Nanobody design against an FkbM family methyltransferase from Erythrobacteraceae

Target sequence: MFLMTLGRVWRRTNRLISRAWLSTQVEPNDYRFERFGKGHNAWWTLADIQAGKVAYCGGVGRDATFDFELAERKGMDVHAFDPTPSSIEYMEAENQGRIRFHPWGMLDRDHVIRFYSSHNPADKIWFVENLHASDIFIEAHVFTVATIMEKLGHEQIELLKIDIEGSWGQVLGRMLVDRIFPRIVCVEFDSPAPLPRVRKTVKALKNAGYVLAQREKENCVFVRETR

Starting nanobody (VHH) sequence: QVQLVESGGGLVQAGGSLRLSCAASGRTSGIKMMAWFRQAPGKEREFVAAVTSVGVTIYADSVKGRFTISRDNAKNTVFLQMNSLKPEDTAVYYCAAGSFSFYDLRPEAVEYWGQGTQVTVSS

The site on the target combines a helical stretch from Pro85 to Glu92, strand residues including Phe101 and Ile136 to His141, and loop residues such as Pro103 and Trp126. Numbering runs sequentially along each chain and follows no antibody scheme. All structures and binding effects described here are computed, and none is measured.

1. The binder is altered by Val54His/Val56Ala in CDR2. Neither valine has an assignable partner, since the starting design has no reliable placement on the target. The mutations loosen its predicted grip, and the starting design stays as the working design. The variant cannot be placed reliably either, so no contacts explain the drop.

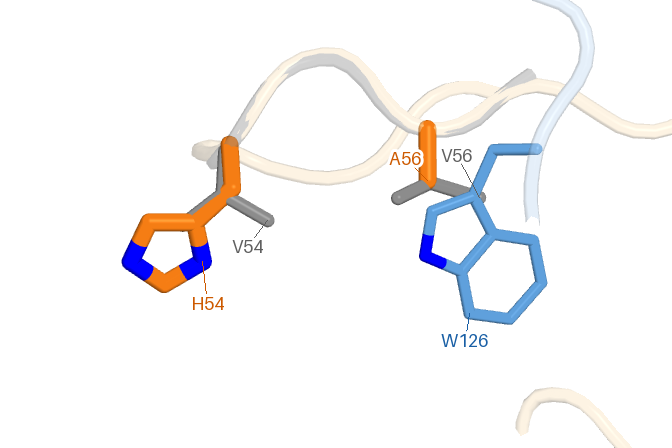
Val54His/Val56Ala near target Trp126, with the designs superimposed, old side chains in gray, new ones in orange and target residues in blue. In every panel, a dashed line is a polar contact in that particular model; the text follows the consensus of the predictions, so the two can differ.

2. Val54Ile lengthens one of those same valines by a carbon. Predicted binding is better than that of the starting design, and this becomes the working design. The binder now takes a defined position, with Ile54 against target Phe101. The longer aliphatic side chain probably reaches the ring and helps anchor CDR2.

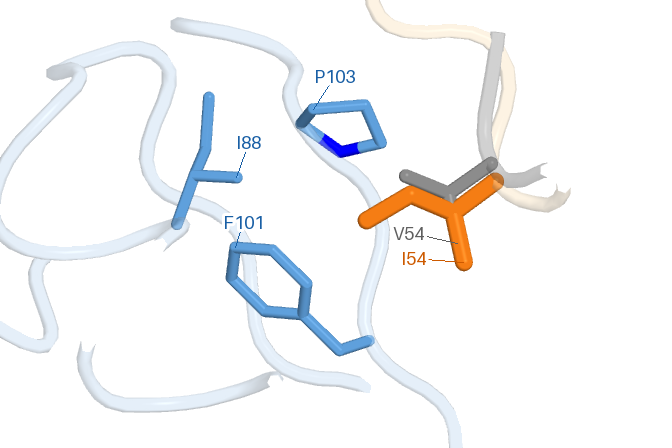
Val54Ile with target Ile88, Phe101 and Pro103.

3. Thr52Asp changes a CDR2 residue that only grazes target Glu92. With it, the binder likely ranks far below the working design, and the mutation is dropped. The model no longer settles on a binding mode. Repulsion between the new carboxylate and the target's glutamate is a plausible cause.

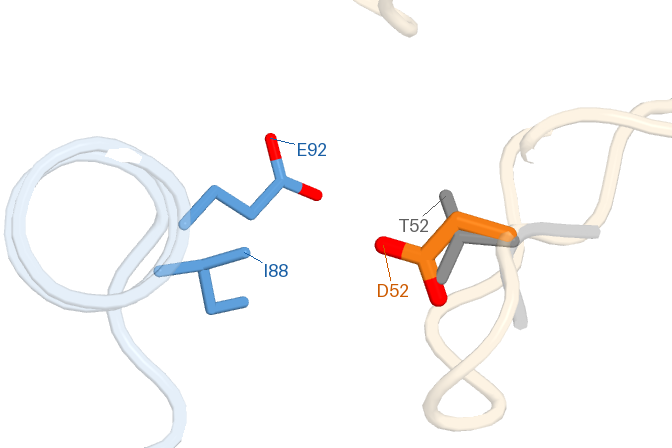
Thr52Asp with target Ile88 and Glu92, the designs superimposed.

4. The binder is altered by Val56Ile/Phe102Met. Val56 rests on target Ile88 and Pro103, while Phe102, in CDR3, lies against target Pro85, Ile88, Trp126 and Ile138. The modelled grip is greatly loosened, so both original residues stay. The placement becomes uncertain. Isoleucine may crowd its spot, or flexible methionine may fill the ring's hydrophobic patch poorly, but the pair cannot be separated.

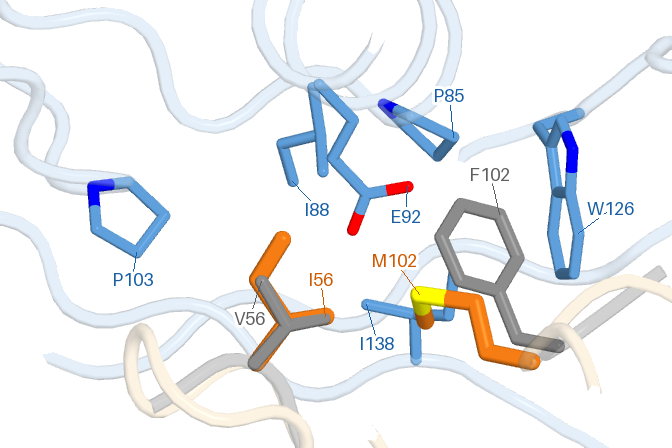
Val56Ile/Phe102Met with target Pro85, Ile88, Pro103, Trp126 and Ile138, the designs superimposed.

5. Tyr103Ser/Leu105Ile changes CDR3, where Tyr103 leans on target Glu89 and Lys124, and Leu105 on target Ile136. Computed binding is better than that of the working design, and both mutations are carried forward. Ser103 forms a backbone-to-backbone hydrogen bond with target Ala122, while Ile105 has no persistent partner. Removing the bulky ring may let the loop's backbone approach the target, though neither mutation can be credited alone.

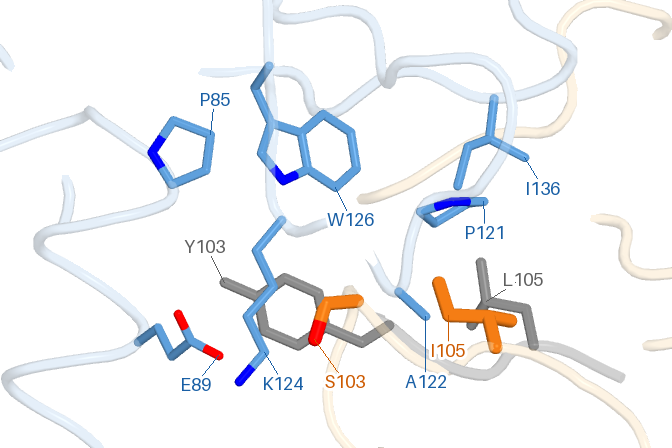
Tyr103Ser/Leu105Ile with target Glu89, Ala122, Lys124 and Ile136.

6. Ser101Arg puts a long, positive side chain at a CDR3 position with no lasting target contact. The binder likely ranks alongside the working design, which keeps serine. Arginine finds no stable partner either, so its charge apparently goes unused despite the glutamates on the target's helix.

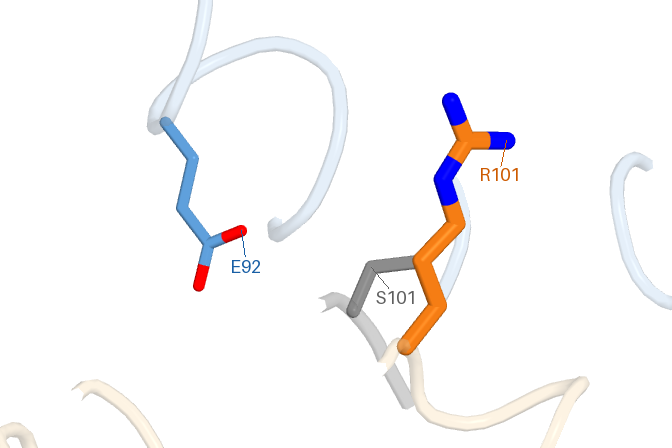
Ser101Arg with target Glu92.

7. The binder is altered by Phe102Ile, replacing the ring that now touches target Pro85, Ile88, Glu89, Trp126 and Ile138. Its predicted grip stays about as it was, and phenylalanine is retained. Ile102 reaches only Pro85 and Glu89, but binder Ile105 comes to rest on target Ile136. That gain may offset the lost packing, and the ring is evidently not indispensable in the model.

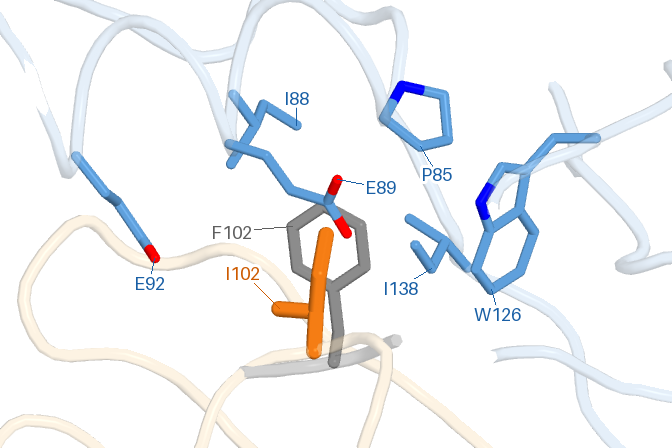
Phe102Ile with target Pro85, Ile88, Glu89, Trp126 and Ile138.

8. Ile105Phe enlarges a side chain that has no consistent contact in the working design. Predicted binding is on par with that design, so Ile105 stays. Phe105 does reach target Ile136, as leucine did earlier. The position seems to accept hydrophobic residues of different shapes, with little gained from this contact alone.

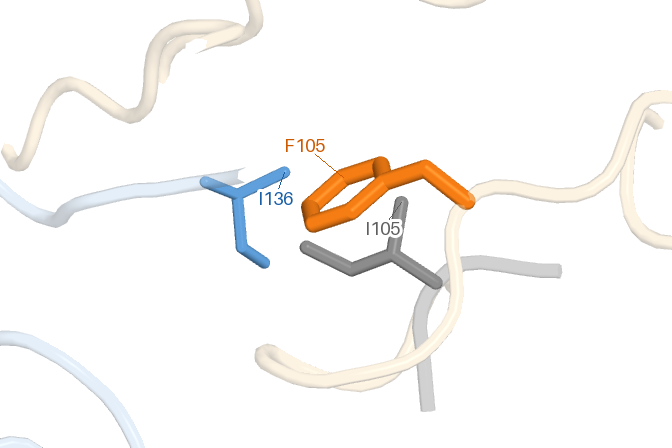
Ile105Phe with target Ile136.

9. Tyr59Arg/Phe102Met replaces two aromatic residues. Tyr59, in CDR2, makes a backbone-to-backbone hydrogen bond with target Phe137 and lies against Phe137 and Glu139, while Phe102 covers the patch around target Ile88 and Trp126. The binder likely ranks far below the working design, and the pair is discarded. No dependable arrangement of the complex emerges. Removing ring packing from both loops may be too much, although each mutation's share is unknown.

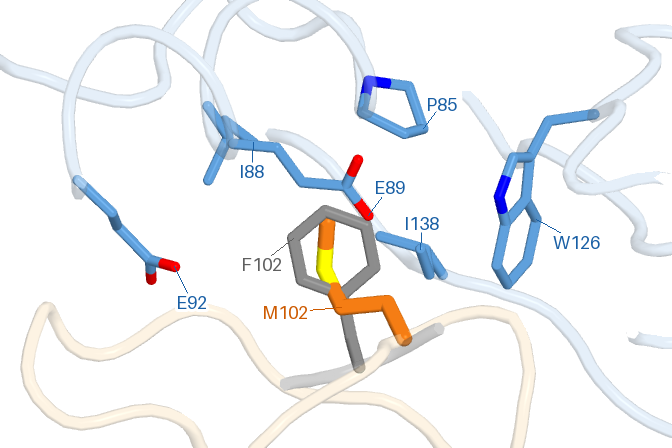
Phe102Met with target Pro85, Ile88, Trp126 and Ile138.

10. The binder is altered by Tyr59Gly/Phe102Leu, at the same positions facing target Phe137 and the Ile88 patch. Its computed grip is much looser, and the working design is unchanged. Again the binder has no well-defined position. Since isoleucine is tolerated at 102, suspicion falls on Gly59, which has no side chain to bury and favors strands poorly, but leucine is not tested alone.

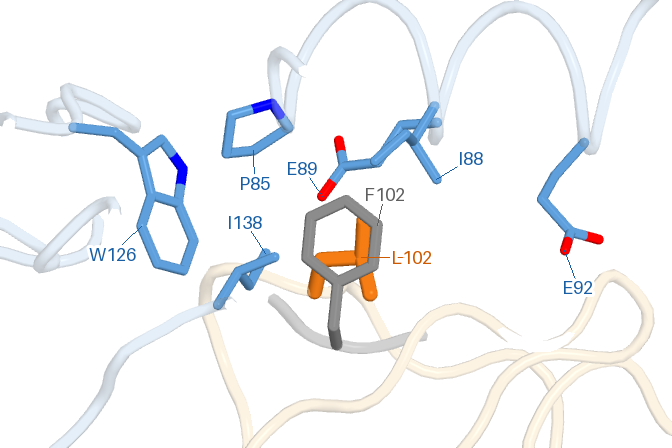
Phe102Leu with target Pro85, Ile88, Trp126 and Ile138.

11. Ile105Gln puts a polar amide in place of the isoleucine that lacks a regular target partner. Predicted binding is far worse than that of the working design, and the mutation is rejected. The placement turns unreliable, which no lost contact of Ile105 explains. Leucine, isoleucine and phenylalanine all allow a defined complex, so hydrophobic character here may support the shape of CDR3 or suit the surface near target Ile136.

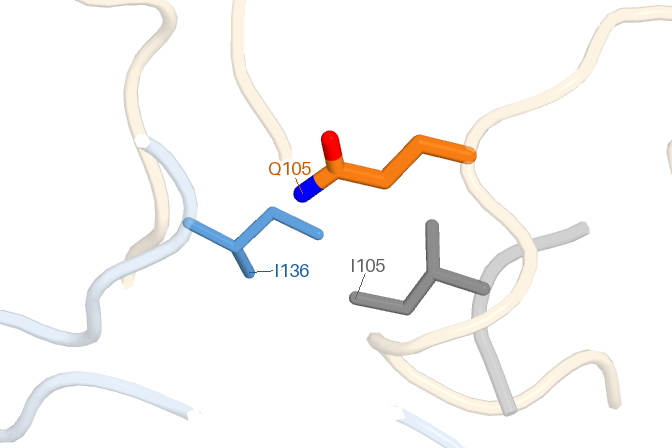
Ile105Gln with target Ile136.

12. Thr57Ser/Tyr59Leu changes the CDR2 residues whose backbones hydrogen-bond to those of target Glu139 and Phe137, respectively, with Tyr59 also resting against both. The binder likely ranks far below the working design, so neither is adopted. The hydrogen bonds survive and Leu59 touches the same residues, while binder Asp61 loses its packing against target Asp135. These contacts hardly explain so large a drop. Serine and leucine both favor strands less than the residues they replace, which may weaken the pairing.

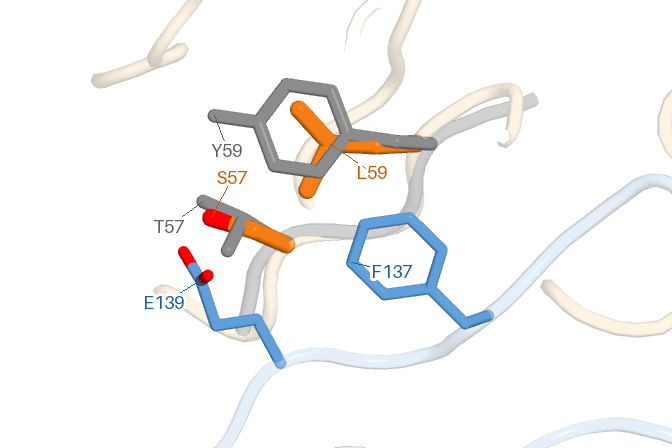
Thr57Ser/Tyr59Leu with target Phe137 and Glu139.

13. The binder is altered by Ile54Leu/Tyr59Ser. Ile54 now sits against target Phe101 and Pro103, and Tyr59 against target Phe137 and Glu139. The expected grip weakens sharply, and the working design stands. The model cannot place the variant with confidence. Serine probably offers too little surface to cover Phe137, though the changed branching at 54 could also contribute.

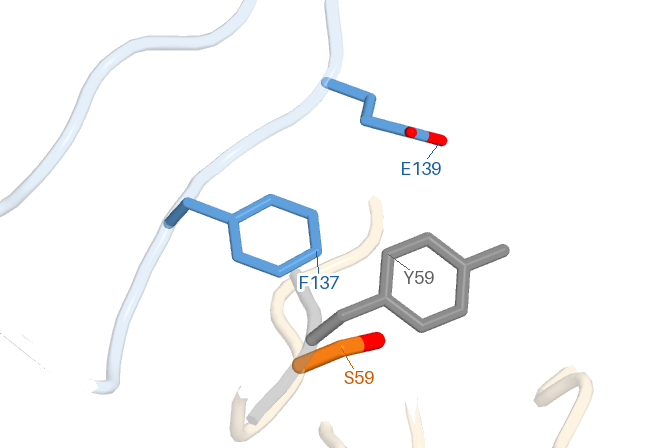
Tyr59Ser with target Phe137 and Glu139.

14. Ser101Tyr brings an aromatic ring to the CDR3 serine that holds no steady contact. Modelled binding is far worse than that of the working design, and serine stays. The binding mode becomes unclear. Arginine is tolerated here, so size alone is an unlikely cause; a rigid ring may be unable to bend away from the target's helix as a flexible chain can.

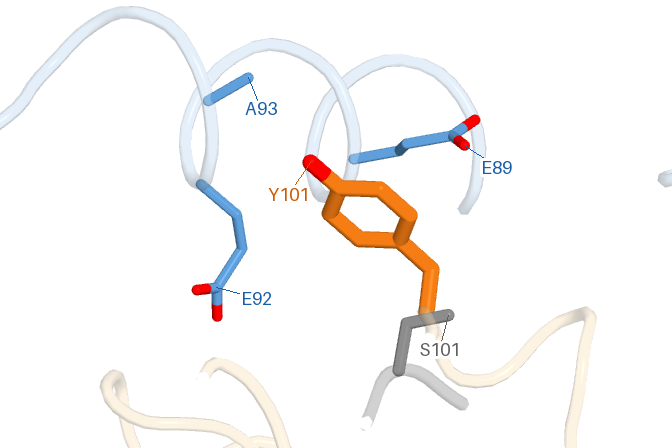
Ser101Tyr with target Glu89, Glu92 and Ala93.

15. Val56Trp/Thr57Pro changes the valine lying on target Ile88 and Pro103 and the threonine whose backbone bonds to target Glu139. The binder likely ranks far below the working design, and both mutations are left behind. No convincing complex is found. Proline lacks the amide hydrogen used in strand pairing, and tryptophan may be too large for the valine's space, so either could be responsible.

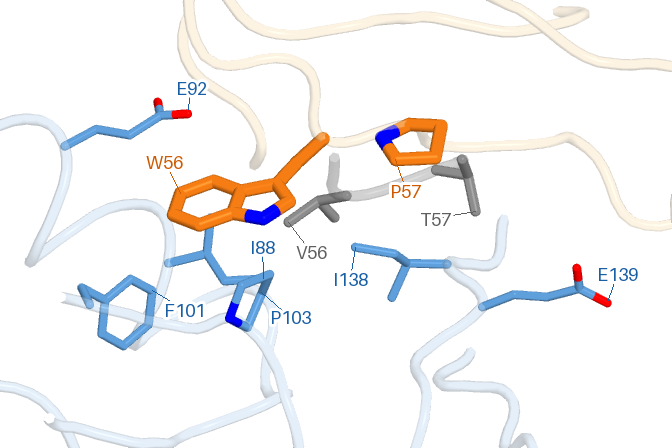
Val56Trp/Thr57Pro with target Ile88, Pro103 and Glu139.

16. The binder is altered by Thr57Phe, at the residue that pairs through its backbone with target Glu139. Its predicted grip is tightened, and this becomes the working design. Phe57 keeps the hydrogen bond and adds contact with target His141, while binder Ile58 loses its contact with target Ile138. The likely gain is ring-against-ring packing from a residue that also suits a strand.

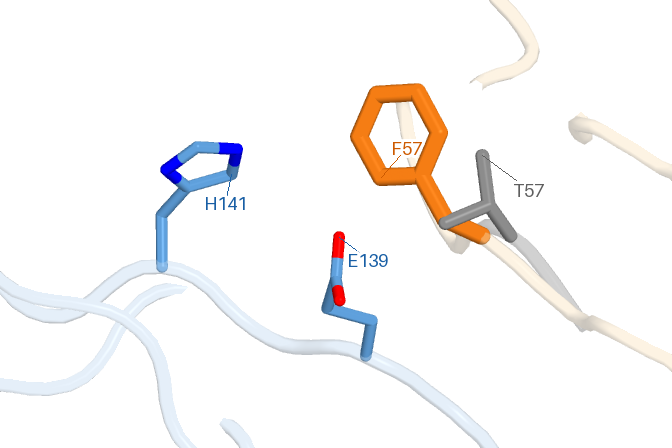
Thr57Phe with target Glu139 and His141.

The best design overall carries Val54Ile/Thr57Phe/Tyr103Ser/Leu105Ile. It is predicted to bind far better than the starting design, with moderate confidence in the modelled interface.

Final sequence: QVQLVESGGGLVQAGGSLRLSCAASGRTSGIKMMAWFRQAPGKEREFVAAVTSIGVFIYADSVKGRFTISRDNAKNTVFLQMNSLKPEDTAVYYCAAGSFSFSDIRPEAVEYWGQGTQVTVSS

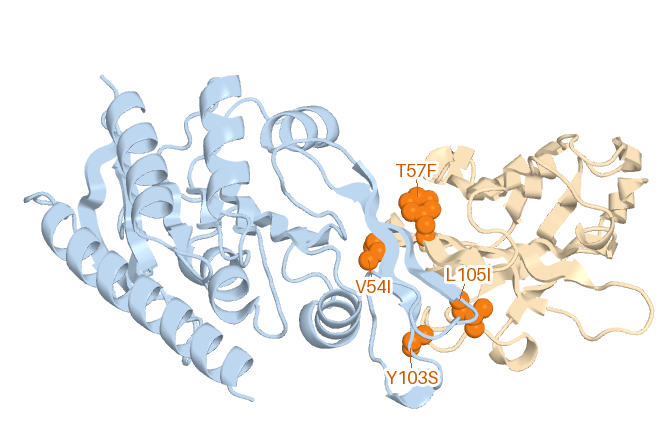
The whole final complex, with the target in pale blue, the binder in pale orange and side chains that differ from the start as orange spheres.

The predictions favor a binder that pairs its backbone with the target's exposed strand: binder Phe57 with Glu139, Tyr59 with Phe137, and Asp61 with Asp135. Aromatic side chains suit this stretch, with Phe57 reaching target His141 and Tyr59 covering target Phe137. Every design lacking Tyr59 fares much worse, though each also carries another mutation. Around the strand, binder Ile58 and framework Phe47 meet target Ile136, while framework Lys64 lies against target Arg114 and Phe137 and hydrogen-bonds to Tyr116.

Beside the strand, the models favor hydrophobic side chains: binder Ile54 on target Phe101, Val56 on target Ile88 and Pro103, and Phe102 on the patch around target Pro85, Ile88 and Trp126, with isoleucine about as good at 102. Binder position 105 does best when hydrophobic, and serine at 103 is favored together with Ile105.

The predictions argue against an acid at binder position 52, tyrosine at 101 and glutamine at 105. On the weaker evidence of paired mutations, they also discourage replacing Val56 or Tyr59, and placing proline or glycine in the pairing strand.